Designing a minibinder against Chondrus crispus flavodoxin

How can a pair of helices grip a surface built largely from loops, where acidic side chains lie among small polar residues and exposed aromatic rings? This site on flavodoxin from Chondrus crispus poses that problem. All structures here are model-generated, and the effects on binding are predicted from them rather than measured.

Target sequence: KIGIFFSTSTGNTTEVADFIGKTLGAKADAPIDVDDVTDPQALKDYDLLFLGAPTWNTGADTERSGTSWDEFLYDKLPEVDMKDLPVAIFGLGDAEGYPDNFCDAIEEIHDCFAKQGAKPVGFSNPDDYDYEESKSVRDGKFLGLPLDMVNDQIPMEKRVAGWVEAVVSETGV

Starting binder: GESRRRRRKREKKAKLLRRQIADGQAMKAQSQEQLAAVPDSNSGADAKERRRLNYIIKMSQRQIEYRQEQLREVLAQ

Predicted starting complex, target first:
Amino acid sequence: KIGIFFSTSTGNTTEVADFIGKTLGAKADAPIDVDDVTDPQALKDYDLLFLGAPTWNTGADTERSGTSWDEFLYDKLPEVDMKDLPVAIFGLGDAEGYPDNFCDAIEEIHDCFAKQGAKPVGFSNPDDYDYEESKSVRDGKFLGLPLDMVNDQIPMEKRVAGWVEAVVSETGV
Amino acid sequence: GESRRRRRKREKKAKLLRRQIADGQAMKAQSQEQLAAVPDSNSGADAKERRRLNYIIKMSQRQIEYRQEQLREVLAQ
């Protein structure tokens, strides 16, 4: 069973989360806004989590999404032992407008979940977009899937569907 | 003395910072407008939406101030 958890500022993250749910069909529950999660232990009800956030608070060391993820990561997530639960992270950014902070929220979510024992999966090619710097690049890989829906460089649906398929294959879920 | 290459870098940085400030201002204004439209009720859904919008407003203002400070530093060079 696959869970999809997201938070959004402008609705683009919701659109991606809804598409992931549609792509997964019966394998996934409907996407859940992180702000609706009252008991963080609910995250353990799944065999794989897709996690999505924009990077609105660019340049920050923490609270990079500028969404309800900021509270969840530091107030609720620490209560949960994720014990090798696979997590795949997608993030929205603007490679032209914020080239030095492209999708930085992906790293923050990655590290917070990994600290709780989660197993990050779904790393991607850091060269798909033309940006200058991202905190979410480590050892030559992006720590999740960056998406730029502002500049129309890469079609969202084709890119997301391919990634979702790869993550399902990577985890055997 | 500022070299031509250094001037072009400074001007490019200032242009990006001005765009980033404008983005923050637009998000703040849009969120304030949406907040004013949320019903004045005690429903859990309305309270949650007000909390979400207030957070976005706070973060947008923080971004505006951060980028304004960076812009002042760039323009003072």

At the outset, the binder's first helix lies against target W56, Y98 and P99. Its second helix meets the target's W56–G59 loop and the acids D35, D36, E63 and D70. Each variant alters the working design, meaning the best binder so far.

1. Do R62->L and R67->A push affinity up or down? Prediction: Neither, it seems, and the working design stays. In helix 2, position 62 trades a salt bridge with target E63 for a glancing contact with N57, while position 67 gives up hydrogen bonds to target T58 and N101. These polar links appear dispensable, perhaps because water replaces them easily.

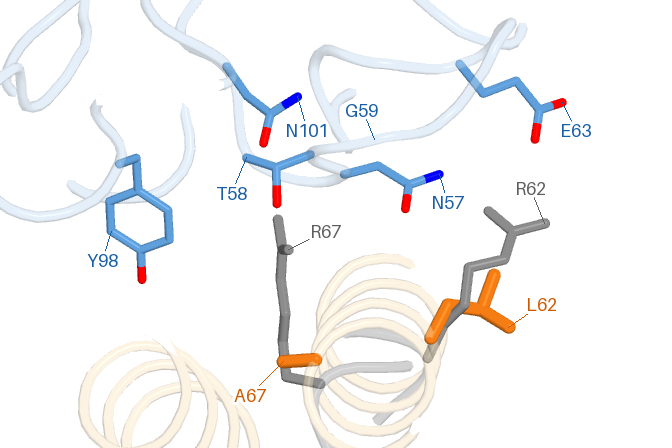
R62->L and R67->A near target N57, T58, E63 and N101, with old side chains gray, new ones orange and target residues blue. Here and below, any dashes link polar atoms that lie close in one sampled model; a bond that most other predictions lack is treated as absent in the text.

2. After A47->E and I56->M, does the binder hold the target more or less avidly? Prediction: Slightly more avidly, and this becomes the working design. In helix 2, isoleucine only grazes target S9, whereas the longer, flexible methionine settles against it. Position 47 makes no lasting contact either way. Closer packing is a plausible cause, but the substitutions are not tested separately.

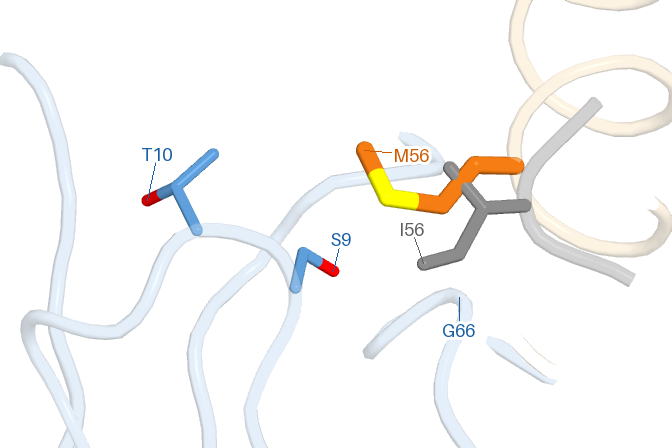
I56->M beside target S9, T10 and G66.

3. Would you expect Q25->E and A29->Q to destabilise the complex? Prediction: No, stability likely stays the same, and neither is kept. Both helix 1 positions lack a steady target partner before and after, which fits the outcome.

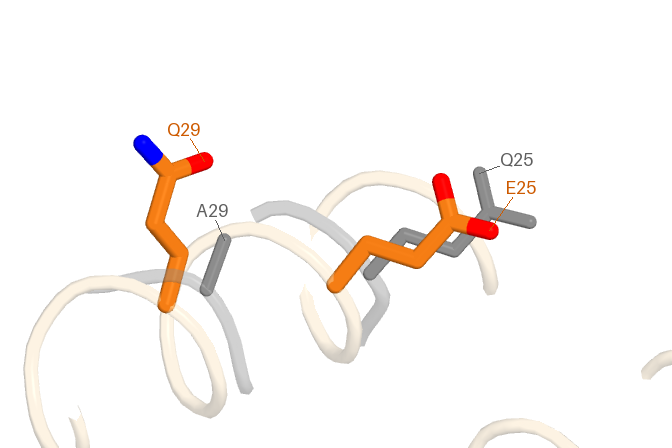
Q25->E and A29->Q, with no target residue near enough to draw.

4. Which way do M27->L, K48->H and R67->N move affinity? Prediction: Down, so the variant is set aside. Leucine in helix 1 rests on target W56 as methionine does. In helix 2, K48's salt bridges with target D33 and D36 give way to hydrogen bonds with D35 and D36, and position 67 lets go of target T58 and N101. A mostly neutral histidine may suit this acidic cluster less well than lysine, though its share of the loss is unknown.

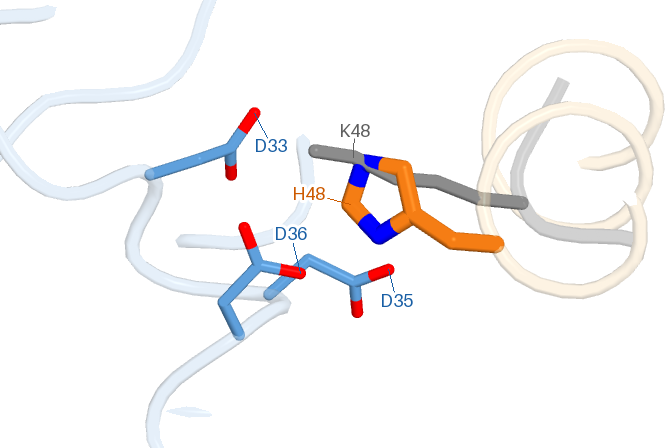
K48->H beside target D33, D35 and D36.

5. With M27->W and R51->Y, is binding more or less avid? Prediction: Apparently neither, and the working design stands. The larger ring at 27 reaches target Y98 as well as W56, while helix 2 position 51 loses its salt bridge to target D35 and merely brushes E71. A gain and a loss may cancel.

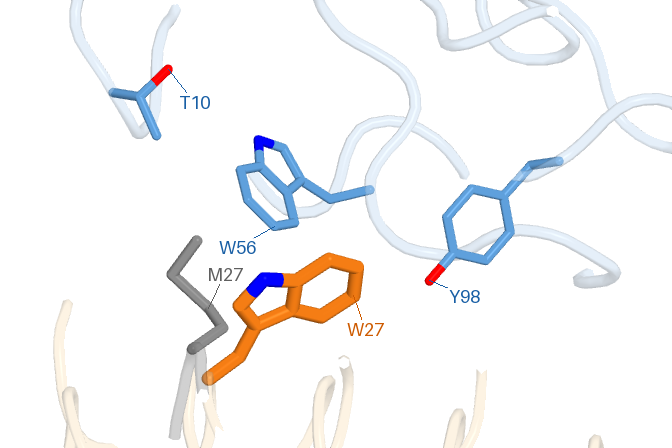
M27->W with target T10, W56 and Y98.

6. Should Q20->L and Y55->H destabilise the complex? Prediction: Yes, it is likely destabilised, and both are dropped. Histidine in helix 2 preserves tyrosine's contacts with target G66, T67 and D70. Leucine in helix 1 still touches target Y98 but cannot reproduce glutamine's hydrogen bond to the G97 backbone, and binder D23 loses its bond to Y98. This suggests that the polar fit around position 20 matters, although histidine may also contribute.

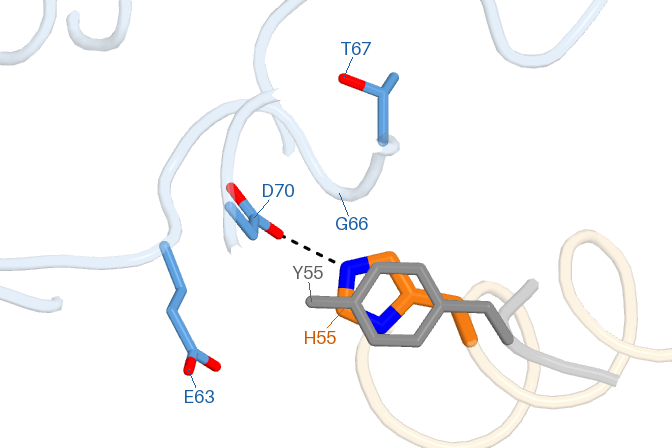
Y55->H among target E63, G66, T67 and D70.

7. Do D23->R and M56->L raise or lower affinity? Prediction: Neither, it seems, so they are not carried forward. Helix 1 position 23 exchanges a hydrogen bond with target Y98 for a salt bridge with D94. Leucine at 56 stays against target S9 and adds W56. The new contacts may simply be worth about as much as the old.

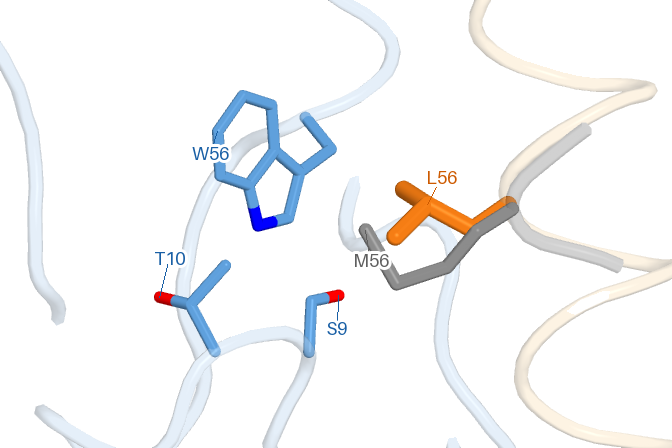
M56->L near target S9, T10 and W56.

8. After D23->I, R52->N and Y55->K, is the grip tighter or looser? Prediction: It looks unchanged, and the working design remains. Isoleucine leans on target Y98 instead of hydrogen-bonding to it. In helix 2, asparagine keeps arginine's bond to the target S9 backbone. Lysine retains target T67, leaves G66 and D70, and pairs with E71, which may compensate for the missing ring.

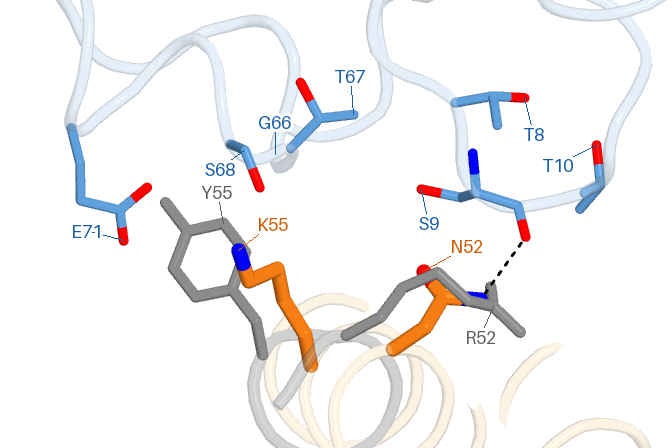
Y55->K and R52->N with target S9, G66, T67 and E71.

9. Would M59->T and R67->N make the complex less stable? Prediction: No, it is likely slightly stabilised, and this becomes the working design. Threonine in helix 2 keeps target N57 and G66 and adds W56, while position 67 loses its hydrogen bonds and only skims target T58. Binder Y55 also shifts from target D70 toward S68 and E71. A compact residue at 59 may seat the helix better, but the gain belongs to the pair.

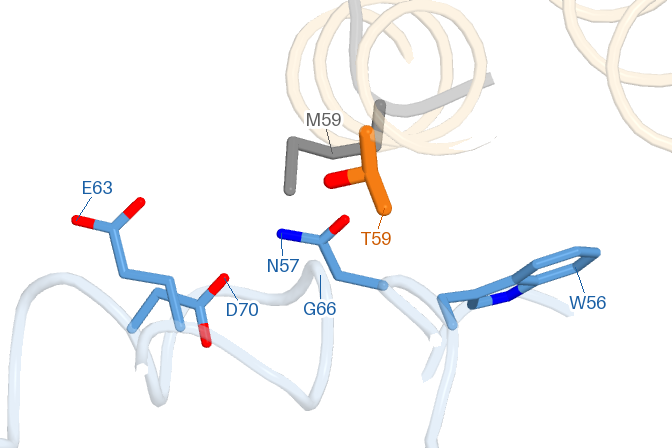
M59->T beside target W56, N57 and G66.

10. Does affinity rise or fall with A29->Q, Y55->R and T59->M? Prediction: It falls, and the variant is discarded. Position 29 still has no steady partner. Arginine keeps tyrosine's packing and turns a hydrogen bond with target E71 into a salt bridge, and methionine touches the same residues as threonine. These local contacts do not explain the decline, though losses elsewhere, including binder K13's salt bridge to target D100, hint at a shifted fit.

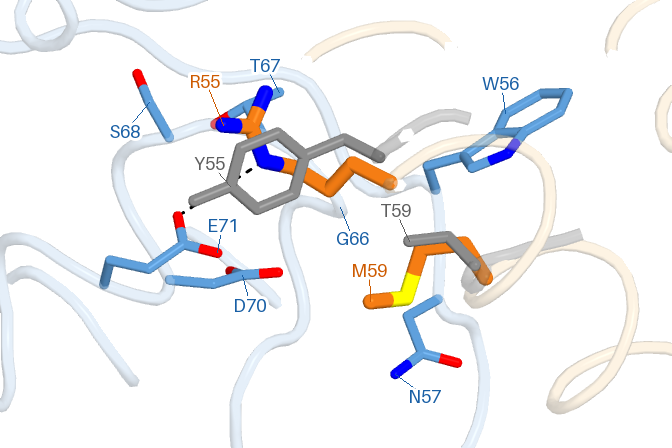
Y55->R and T59->M near target W56, N57, G66, T67 and E71.

11. Given A22->E, G24->A and Y55->R, does the binder bind more or less avidly? Prediction: More avidly, it seems, and all three enter the working design. Where tyrosine hydrogen-bonds to target E71, arginine now forms salt bridges with both D35 and E71 while staying against T67 and S68. Positions 22 and 24 make no steady target contact, but alanine in place of glycine may stiffen helix 1. Since Y55->R also appears in variant 10, its value may depend on its neighbours, or the helix 1 substitutions may supply the gain.

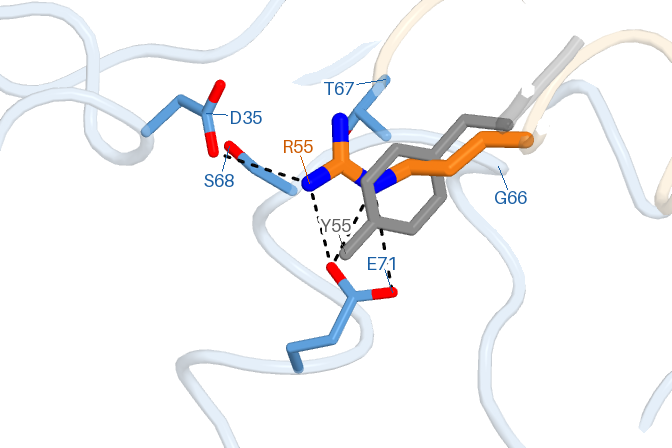
Y55->R with target D35, T67, S68 and E71.

12. Do K13->Y and L16->H send affinity up or down? Prediction: Far down, and neither is kept. In the working design these helix 1 residues pair with target D100 and rest on P99, respectively. The variant cannot be placed reliably on the target, so its contacts are unknown. Removing a charge pair and a nonpolar contact together may unseat this end of the helix.

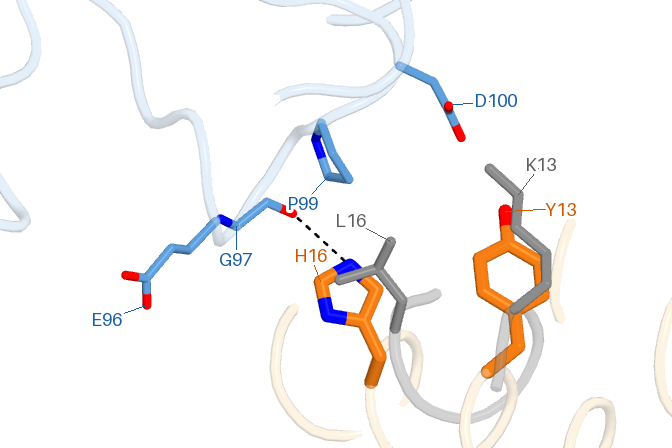
K13->Y and L16->H near target E96, G97, P99 and D100.

13. After K13->H, R51->H and T59->N, is binding stronger or weaker? Prediction: Much weaker, so the working design holds. The histidines forfeit the salt bridges to target D100 and D35. Asparagine hydrogen-bonds to the target G66 backbone but leaves W56 and N57. Variant 5 tolerates losing R51's bridge, so suspicion falls more on positions 13 and 59, without isolating either.

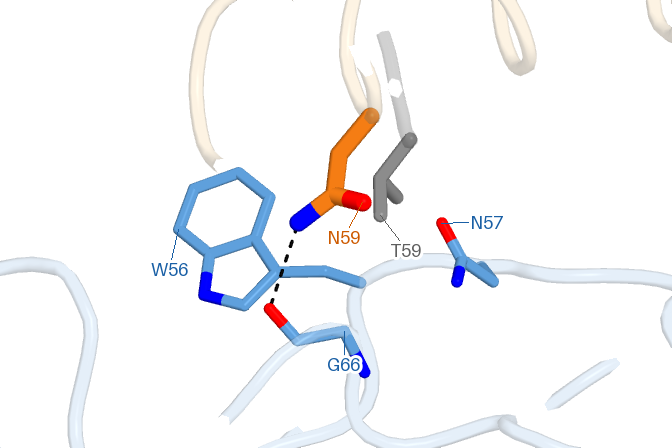
T59->N beside target W56, N57 and G66.

14. Would you expect R52->E and Q63->T to destabilise the complex? Prediction: Yes, likely by a large margin, and both are rejected. Position 52 loses its bond to the target S9 backbone and brings negative charge near D35. Further along helix 2, glutamine's hydrogen bonds and packing with target N57 and T58 give way to threonine's bond with the W56 backbone. Repulsion and shorter reach could both contribute.

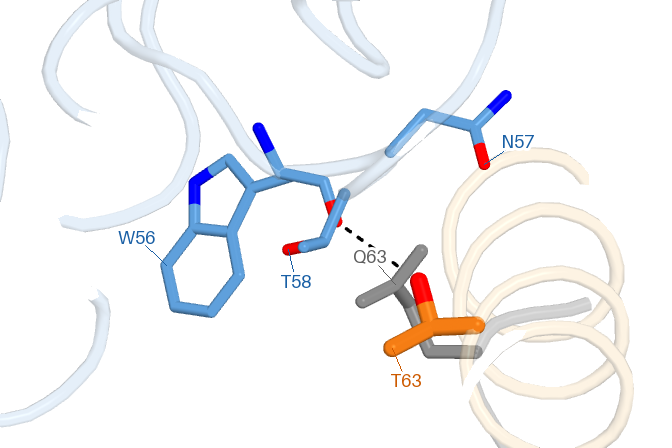
Q63->T with target W56, N57 and T58.

The best design is variant 11, which carries A22->E, G24->A, A47->E, Y55->R, I56->M, M59->T and R67->N. It is predicted to bind far better than the starting binder, and its interface is modelled with confidence.

Final binder: GESRRRRRKREKKAKLLRRQIEDAQAMKAQSQEQLAAVPDSNSGADEKERRRLNRMIKTSQRQIEYNQEQLREVLAQ

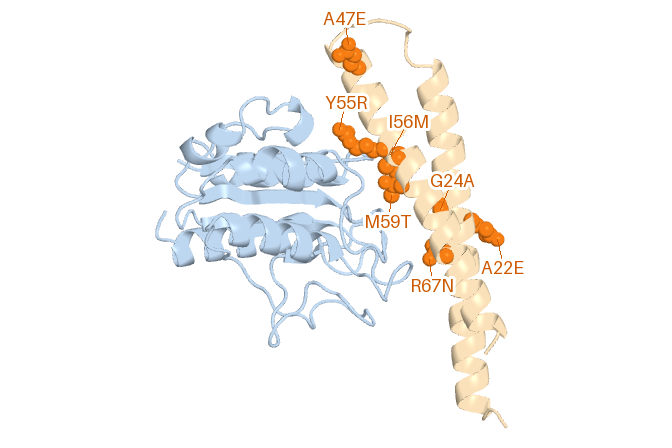
The whole final complex, with the target pale blue, the binder pale orange and side chains that differ from the start as orange spheres.

What does this target want? The predictions favor positive side chains facing its acids: binder K13 at target D100, K48 at D33 and D36, and R55 between D35 and E71. They also favor glutamines at binder 20 and 63, long enough to hydrogen-bond to the target's loops. Nonpolar residues at binder 16, 27 and 56 cover target P99, W56 and S9, respectively, and a compact threonine appears to suit 59. Binder 23, 62 and 67 seem more forgiving.

Because the substitutions come in groups, these preferences remain inferences. The predictions argue against an acid at binder 52, against replacing the lysines at 13 and 48 with largely neutral rings, and against giving up the amides at 20 and 63.